This site on a gammaproteobacterial phosphoserine aminotransferase posed a mixed chemical problem. Its loops carried proline, aromatic rings and asparagines, and the neighbouring helices added both acidic and aliphatic side chains. An antibody Fv had to cover the nonpolar patches without leaving polar groups buried and unpaired. All structures and binding effects described here were computed, not measured in a laboratory.

Target sequence: MKALGGVDAIEKINKTKAALLYKAIDDNPFYYNNVALENRSSMNVPFWLTNEALNSEFLSAAQDQGLMALKGHRIVGGMRASIYNAMPLEGVEALVRFMNEFAQQHA

Starting Fv: VH: EVQLVQSGAEVKKPGESLNISCKASGYTFTDYFIAWVRQLPGKGLEWMGIIYPGNGMTRYSPSFQGQVTISADKSISTAYLQWRSLKASDSAVYYCARKPKRPTGLDLWGRGTLVTVSS VL: QSVLTQPPSVSGAPGQRVTISCAGSSSNIGGDSKVYWYQQLPGTAPKLLIYGNDERASGVPDRFSGSKSGTSASLAITGLQAEDEADYYCQSSGSSSNFYQVFGTGTKVTVL

Structure prediction before any mutation:
């Protein structure tokens, strides 16, 4: 990253990561996001499971796979993914695969 | 105005096919589920199945698996409930209802389609 | 299809309070599962009253309230009015499937 582009390249990668994760949430009937499109963060991506009874199982399975950037929100519910700068694109791709696999297992 | 408009009442004979429809307007059809609910005469509500028109994902209640087909046509914002061969026991009112991905329940209902199947 | 059990009927005089129980199990009401309530006036489609155990849908009077405890849920109607005469259904999506829906057996409320 730094060898090839500086601040502009980092920002483009962060936008790519956010776009990948938001699309995975928006296109999958098992997940939703309450934040208006114009207010969406590229750093901390909130999302909710359509069936909140699965929240604990989701977090447990994610932790078992080492997805450490993902955590639950105790007060408002839902999940938060911390994906900015330090998180590589491959980490976001792994999270998306997990989310898709979890949805398929609970279809 | 946000609504689900169902096709009109049907009078059919056993063995005939049927396709009833549920047309959505006033919201983004592909962002919400459509559920089908049966109500037999004088009886309660029975969930039949659900579709997410955005990707076509469909689930059926075990009681209705193989008995009906649920589908959607995104280009005209319409969901369908279909029988290949009606039975007299299919006589009922059939409702479609919208379910948000946000877990707020079945927040919008069609007025129902009365299906009468008699010899 | 699993079933949520409701009393077949309840009745009350105008102004009274009635409650409708919805008995389930750990797999459909227990835990983090949410309960929903629907009103069906005679000859009409059902209408959402309560979601998320205790949240009123838009336009629903505050005399309707929901609650959940353990594997059971309850709908209360205070200040009972003639227009409350209807059938009422609880509903849950269960704890093991994202899209499975189960309705209660239904309760007819009669206003005396």
């Amino acid at each position: 990253m730094k060898a090839l582009g500086g601040v502009d390249a980092i920002e483009k990668i962060n936008k790519t990561k956010a776009a990948l994760l938001y699309k995975a949430i928006d296109d999958n009937p098992f997940y939703y996001n309450n934040v208006a499109l114009e207010n969406r963060s590229s750093m901390n991506v909130p999302f909710w499971l359509t069936n909140e009874a699965l929240n604990s199982e989701f977090l447990s399975a994610a932790q078992d796979q080492g997805l450490m950037a993902l955590k639950g929100h105790r007060i408002v519910g839902g999940m938060r993914a911390s994906i900015y700068n330090a998180m590589p694109l491959e980490g976001v791709e792994a999270l998306v695969r997990f989310m898709n696999e979890f949805a398929q297992q609970h279809a | 105005e946000v609504q689900l408009v169902q096709s009109g009442a049907e009078v059919k004979k056993p063995g005939e096919s049927l396709n009833i429809s549920c047309k959505a307007s006033g919201y983004t059809f592909t962002d919400y589920f459509i559920a089908w609910v049966r109500q037999l005469p004088g009886k309660g509500l029975e969930w039949m199945g659900i579709i997410y028109p955005g990707n076509g994902m469909t689930r059926y209640s075990p009681s209705f698996q193989g008995q009906v087909t649920i589908s959607a046509d995104k280009s005209i914002s319409t969901a369908y409930l279909q029988w290949r061969s009606l039975k007299a026991s299919d006589s009922a009112v059939y409702y479609c209802a919208r379910k948000p991905k946000r877990p707020t329940g079945l927040d919008l209902w069609g007025r129902g389609t009365l299906v009468t199947v008699s010899s | 299809q699993s079933v949520l059990t409701q009393p077949p009927s309840v009745s009350g005089a105008p102004g009274q309070r009635v409650t409708i129980s919805c008995a389930g199990s750990s797999s459909n009401i227990g835990g983090d599962s949410k309960v929903y309530w629907y009103q069906q006036l005679p000859g009409t489609a059902p209408k959402l009253l309560i979601y998320g155990n205790d949240e009123r849908a838009s336009g629903v009077p505050d005399r309707f309230s929901g609650s959940k405890s353990g594997t059971s849920a309850s709908l209360a109607i205070t200040g009972l009015q003639a227009e409350d005469e209807a059938d009422y259904y609880c509903q849950s999506s269960g704890s093991s499937s994202n899209f499975y829906q189960v309705f209660g057996t239904g309760t007819k409320v009669t206003v005396l």

Numbering runs sequentially along each chain. Binder residues are marked VH or VL, and all others belong to the target. The starting Fv served as the first lead.

## Step 1: VH 52 and VL 33

Consider VH Y52R with VL S33W: relative to the current lead, predicted affinity fell sharply. VH Tyr52, in CDR-H2, had packed against Pro29, while VL Ser33, in CDR-L1, only grazed Ala53. The variant had no reliable bound model. Putting a charge against proline or a bulky indole beside the helix could each have been responsible.

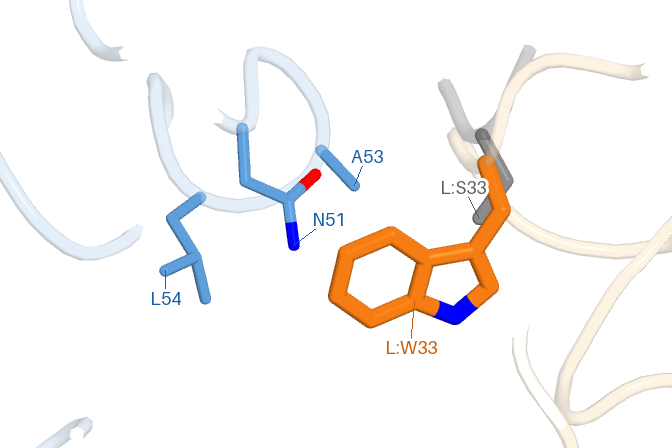
VL S33W overlaid on the lead's pose near Asn51, Ala53 and Leu54, with the old side chain gray, the new one orange and the target blue. In every panel, a dashed line is a polar contact in that particular model; the text counts only contacts that most of the models share.

## Step 2: VH 101 and VL 34

VH K101H and VL K34N made the binder much less sticky in the prediction. VH Lys101, in CDR-H3, had hydrogen-bonded to the backbone of Ile25, Asp26, Asn28 and Tyr31 and lain against Pro29 and Tyr32. VL Lys34 had formed a salt bridge with Glu52. The complex could no longer be modelled confidently, plausibly because the shorter, largely neutral replacements could not reach and satisfy those oxygens.

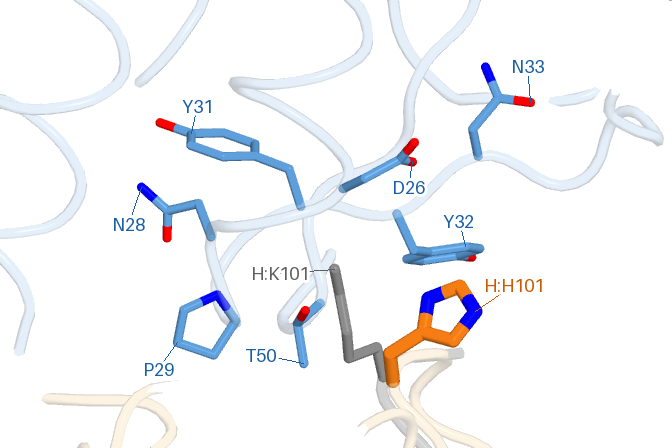
VH K101H overlaid on the lead's pose beside Asp26, Asn28, Pro29 and Tyr31.

## Step 3: VL 98 and 99

With VL N98I and F99Y in CDR-L3, predicted affinity seemed about the same as the current lead's. VL Ile98 kept the asparagine's contact with Phe30 and added Thr50. VL Tyr99 also stayed on Phe30 but exchanged Pro29 for Ala107. Elsewhere, the Glu52 salt bridge and the backbone hydrogen bond from VL Ser97 to Asn51 disappeared. Gains and losses may have cancelled, and neither mutation was kept.

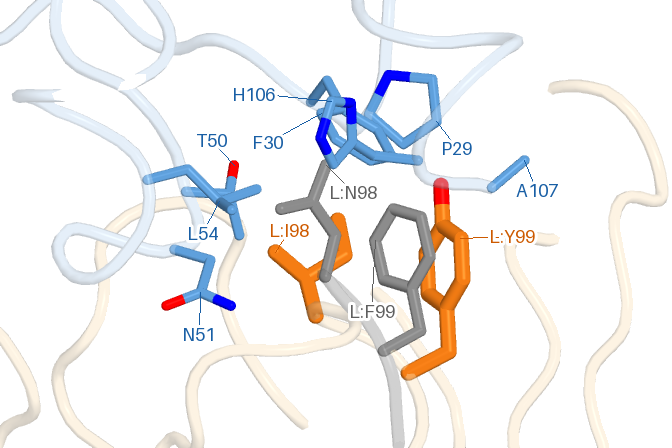
VL N98I and F99Y with Pro29, Phe30, Thr50 and Ala107.

## Step 4: VL 94 and 99

Next came VL G94A and F99I, which left predicted binding essentially unchanged. VL Ala94 preserved the glycine's hydrogen bond to Asn51, a main-chain interaction that needs no particular side chain. VL Ile99 lost Pro29 but still covered Phe30, suggesting that an aliphatic group could do this job as well as a ring. The current lead stood.

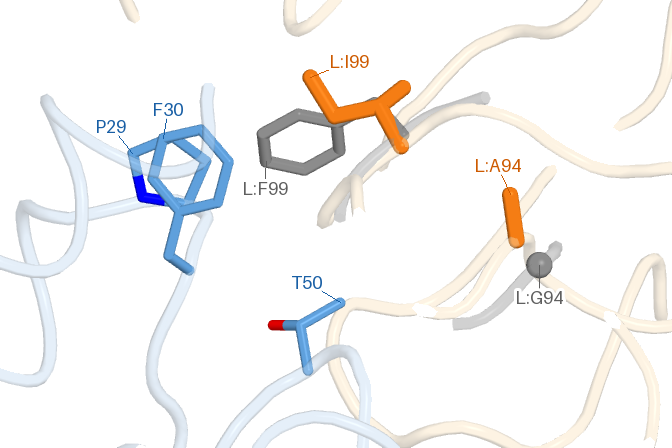
VL F99I and G94A, drawn with Pro29, Phe30 and Thr50.

## Step 5: VH 103 and VL 32

Carrying VH P103A and VL D32K, the binder was predicted to bind far less readily. VH Pro103 had rested on Tyr32, and VL Asp32 on Ala53. No dependable pose emerged. Proline both packs well on aromatic rings and restrains its own loop, so alanine may have loosened CDR-H3, although the charge reversal in CDR-L1 was an equally untested suspect.

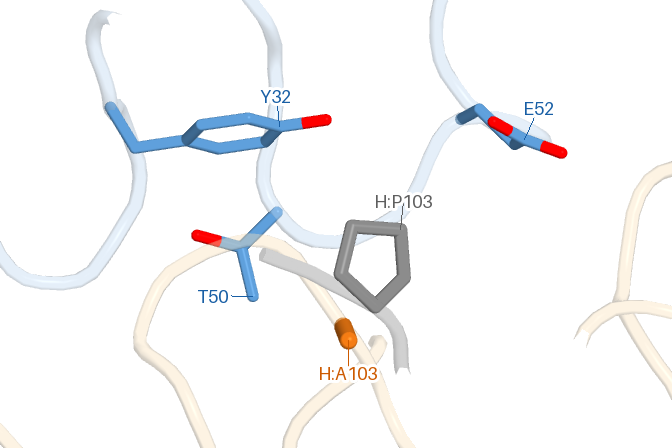
VH P103A overlaid on the lead's pose near Tyr32, Thr50 and Glu52.

## Step 6: VH 57, 59 and 101, and VL 97

Consider VH M57Y, R59K and K101R together with VL S97T: predicted affinity rose, and this variant became the current lead.

VH Arg101 retained the lysine's hydrogen bonds to the target backbone and its contact with Pro29. It gave up Tyr32, but its own main chain now bonded to Thr50. A guanidinium spreads its hydrogen-bond donors widely, which probably suited this cluster of carbonyls. In CDR-H2, VH Tyr57 lay on Phe30 and Ala107, where methionine had touched Pro29 and Phe30. VH Lys59 still bonded to the Ala107 backbone but no longer packed there, and VL Thr97 kept the main-chain bond to Asn51. No single mutation could be credited.

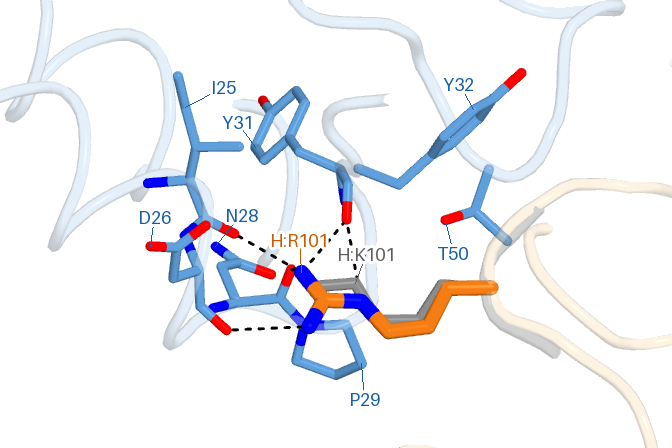
VH K101R among Ile25, Asp26, Asn28, Pro29, Tyr31 and Thr50.

## Step 7: VH 59 and 102, and VL 95 and 96

VH K59N and R102S, with VL S95P and S96K, rendered the modelled binder less sticky. VH Asn59 lost the hydrogen bond to Ala107. VH Ser102 remained against Tyr32 but lacked the bond that arginine made to Asn34 in the current lead. VL Pro95 lost the serine's faint contacts, and VL Lys96 merely brushed the target. Shortening the VH side chains probably cost more than a new bond from VL Ser93 to Asn51 returned.

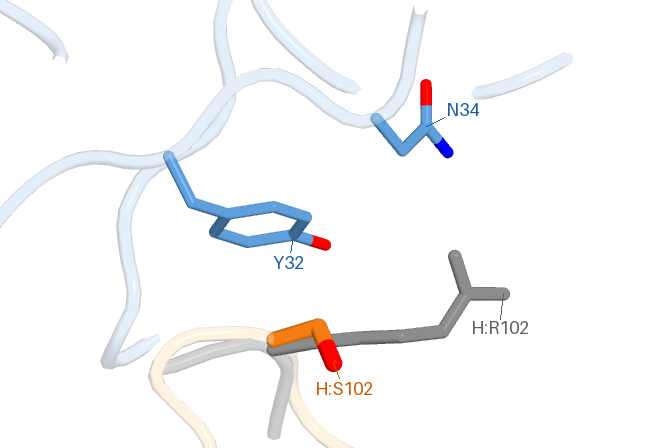
VH R102S beside Tyr32 and Asn34.

## Step 8: VH 101 and 104, and VL 34 and 97

The variant with VH R101K and T104I plus VL K34L and T97S appeared to have much lower predicted affinity. VH Lys101 kept the bonds to the loop backbone and regained Tyr32, but lost Thr50. VH residue 104 made no lasting contact as either threonine or isoleucine. VL Leu34 left Glu52, as did VH Pro103, and VL Ser97 no longer bonded to Asn51. Both reversions had worked in the starting Fv, so the broader release of Thr50 through Glu52 was a likelier explanation than either reversion alone.

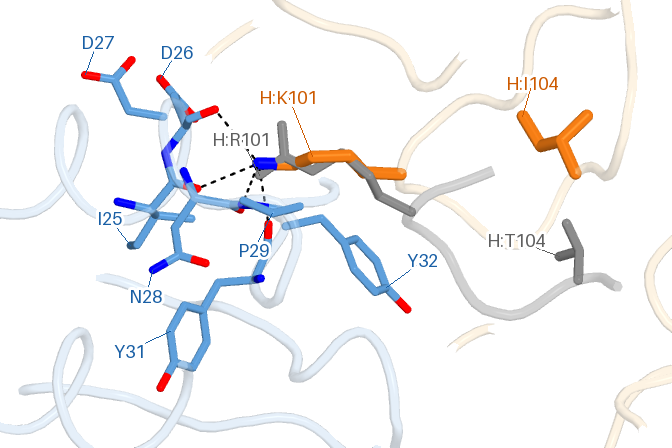
VH R101K and T104I, drawn with Ile25, Asp26, Asn28, Tyr31 and Tyr32.

## Step 9: VH 101 and 103

VH R101T and P103Q badly hurt predicted binding. The arginine's hydrogen-bond network and the proline's packing on Tyr32 and Glu52 gave way to an uncertain placement. Threonine was presumably too short to reach the carbonyls, while glutamine removed a restraint from the same loop.

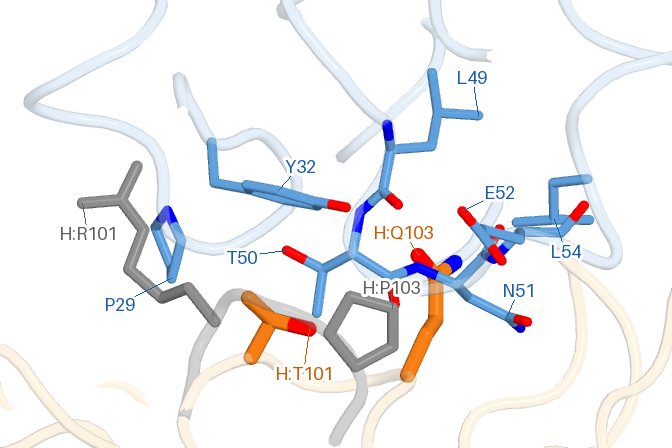
VH R101T and P103Q overlaid on the lead's pose near Pro29, Tyr32, Thr50 and Glu52.

## Step 10: VL 33 and 99

With VL S33T and F99I, the binder was expected to bind more readily, and it became the current lead. VL Thr33 skimmed Ala53 just as serine had. VL Ile99 held Phe30 and released Thr50. Around them, VH Phe33 gained contact with Phe30, the VL Gly94 backbone bonded to Asn51, and VL Asn98 bonded to the Ala103 backbone.

The smaller isoleucine may have let its neighbours settle closer. However, F99I had been part of a neutral pair in step 4, so the gain could have depended on VL Thr33 or on the mutations from step 6.

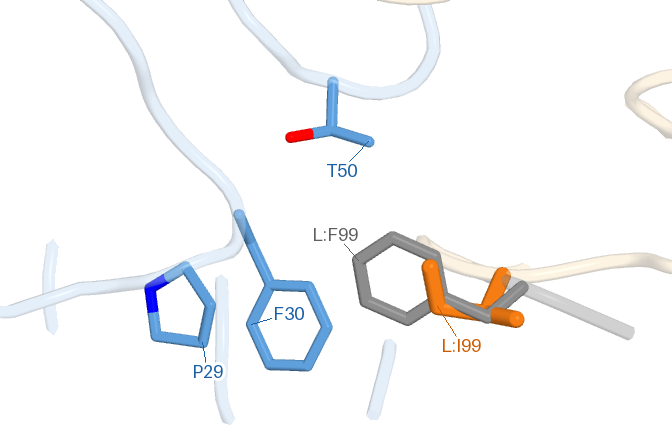
VL F99I with Pro29, Phe30 and Thr50.

## Step 11: VH 101 and VL 96

Consider VH R101Y with VL S96K: computed affinity dropped steeply. No convincing complex was obtained. VL Ser96 had only brushed Leu54 and His106, and lysine there had been compatible with a bound pose in step 7. That pointed toward VH Tyr101, whose rigid, uncharged phenol was unlikely to replace arginine among the backbone carbonyls.

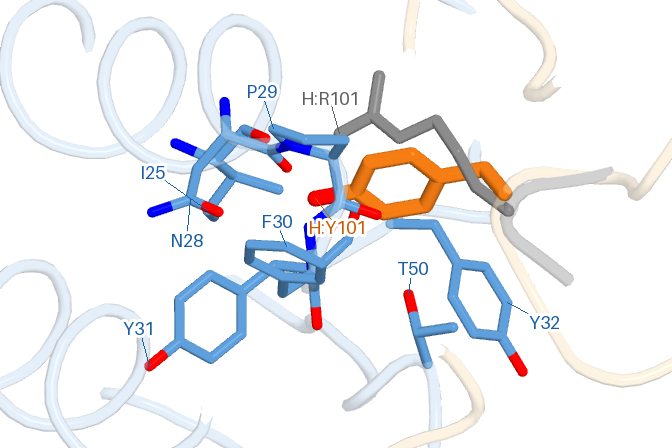
VH R101Y overlaid on the lead's pose near Ile25, Asn28, Pro29 and Tyr31.

## Step 12: VH 52 and 101

VH Y52W and R101L left the binder far less sticky by prediction. Both original residues had packed on Pro29, and the variant could not be placed with confidence. Leucine offered a nonpolar surface but no side-chain donor for the carbonyls that arginine had satisfied. The larger VH Trp52 may also have crowded the proline.

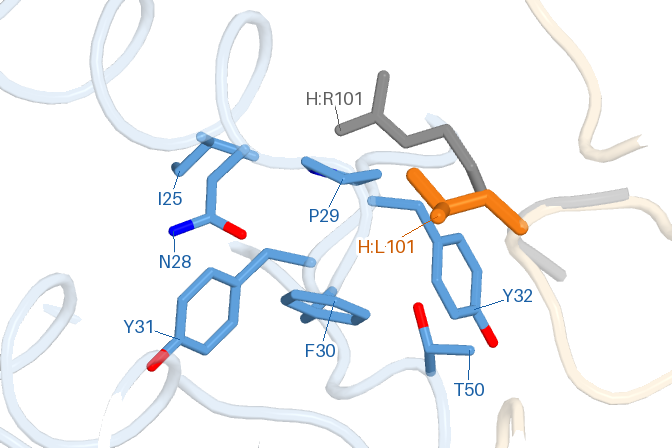
VH R101L overlaid on the lead's pose near Ile25, Asn28, Pro29 and Tyr31.

## Step 13: VH 57 and VL 95, 96 and 98

For VH Y57G with VL S95W, S96I and N98L, predicted affinity was much lower than the current lead's. The bound arrangement became unreliable. Glycine removed the ring covering Phe30 and Ala107, and bulky groups replaced serines that had scarcely met the target. VL Asn98 had packed on Phe30 and His106 and bonded to the backbone of Ala103 and His106, a polar role that leucine's side chain could not fill. Any of these changes might have contributed.

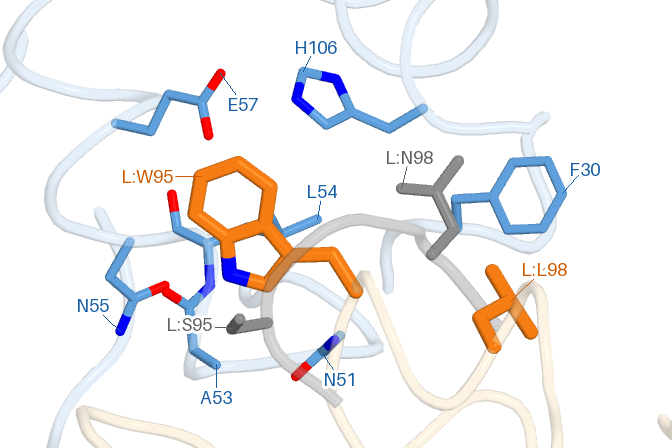
VL N98L and S95W overlaid on the lead's pose near Phe30, Asn51, Leu54 and His106.

## Step 14: VH 57 and VL 93

VH Y57R and VL S93L severely weakened modelled binding. VH Arg57 left Phe30 and only grazed Gln104 and Ala107, while VL Leu93 lost the serine's main-chain bond to Asn51. VH Phe33 also came off Phe30, and VL Asn98 lost its bond to Ala103 and its main-chain bond to His106. Since methionine and tyrosine had both served at VH 57, that position seemed to need an uncharged surface for Phe30, though VL Leu93 may have shared the blame.

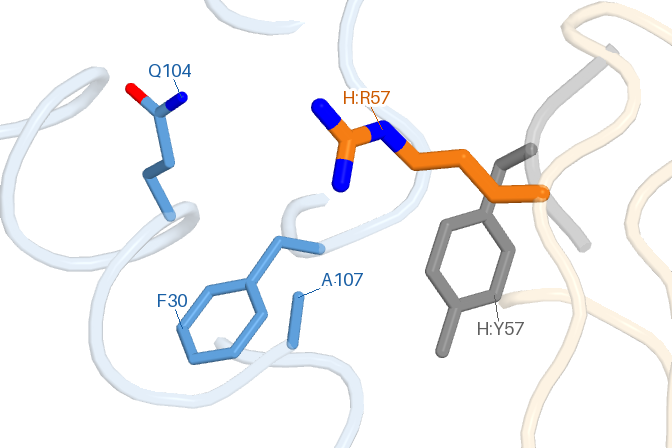
VH Y57R with Phe30, Gln104 and Ala107.

## Step 15: VH 102 and 103, and VL 98 and 99

Bearing VH R102I and P103F and VL N98V and I99W, the binder was predicted to bind much less readily. No trustworthy pose remained. The mutations removed the side chains that had bonded to Asn34, Ala103 and His106, and put larger rings where proline had met Tyr32 and isoleucine had met Phe30. Lost polar partners and crowding were both plausible causes.

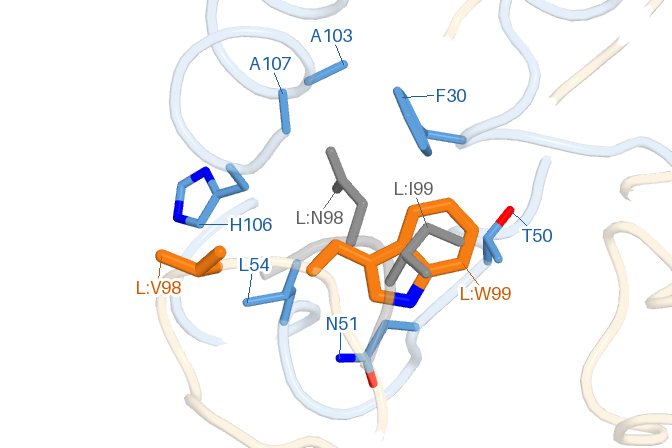
VL N98V and I99W overlaid on the lead's pose near Phe30, Thr50, Ala103 and His106.

## Step 16: VH 52 and 102, and VL 32 and 34

Consider VH Y52F and R102F with VL D32G and K34H: predicted affinity was greatly lowered. VH Phe52 still packed on Pro29, and VH Phe102 on Tyr32, but the Asn34 bond was gone. VL Gly32 barely reached Ala53, and VL His34 replaced the Glu52 salt bridge with hydrogen bonds and packing. VL Ser93 lost its bond to Asn51, while VH Lys59 recovered one to Ala107. Losing the positive charges may have mattered, but the contacts did not fully explain so large a fall.

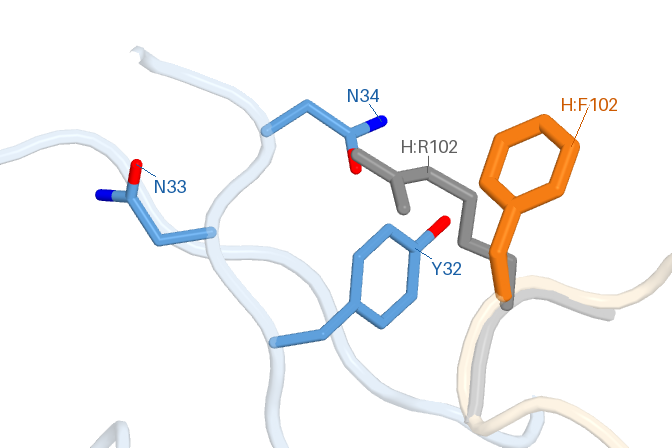
VH R102F beside Tyr32, Asn33 and Asn34.

## The resulting design

The best design was the lead from step 10, carrying VH M57Y, R59K and K101R and VL S33T, S97T and F99I. Its predicted binding was far better than that of the starting Fv, and its interface was modelled with moderate confidence.

Final Fv: VH: EVQLVQSGAEVKKPGESLNISCKASGYTFTDYFIAWVRQLPGKGLEWMGIIYPGNGYTKYSPSFQGQVTISADKSISTAYLQWRSLKASDSAVYYCARKPRRPTGLDLWGRGTLVTVSS VL: QSVLTQPPSVSGAPGQRVTISCAGSSSNIGGDTKVYWYQQLPGTAPKLLIYGNDERASGVPDRFSGSKSGTSASLAITGLQAEDEADYYCQSSGSSTNIYQVFGTGTKVTVL

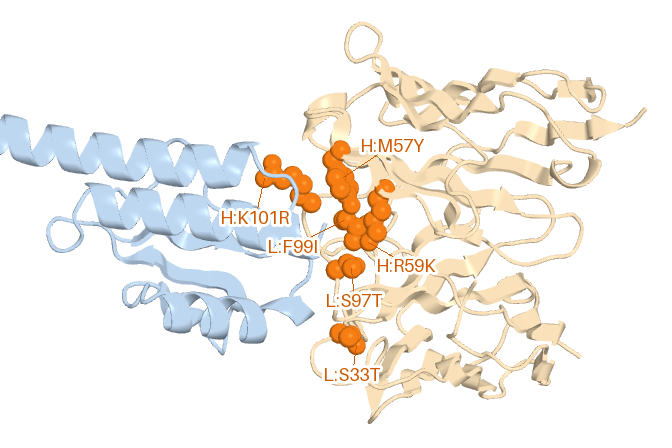
The whole final complex, with the target pale blue, the binder pale orange and the side chains that differ from the start as orange spheres.

## What the predictions favored

Every step combined mutations, so these preferences are inferences. The clearest was for a long cationic donor at VH 101, facing the backbone of Ile25, Asp26, Asn28 and Tyr31. Arginine and lysine both made these bonds, with arginine present in the best design. Every variant with histidine, threonine, tyrosine or leucine there lacked a reliable pose.

Pro29 and Phe30 favored a nonpolar cover, supplied by aromatic VH Phe33, Tyr52 and Tyr57 and the more compact VL Ile99. Tyr32 was served by VH Pro103 and Arg102, the latter also bonding to Asn34. Along the polar edge, the predictions favored VL Lys34 near Glu52, small residues at VL 93, 94 and 97 presenting their main chain to Asn51, and VL Asn98 against the backbone of Ala103 and His106.

The changes to avoid were replacing VH Pro103, putting arginine at VH 52 or 57, and removing the basic side chains at VH 101, VH 102 or VL 34. Variants that traded several hydrogen-bonding side chains for hydrophobic bulk also fared poorly in the predictions.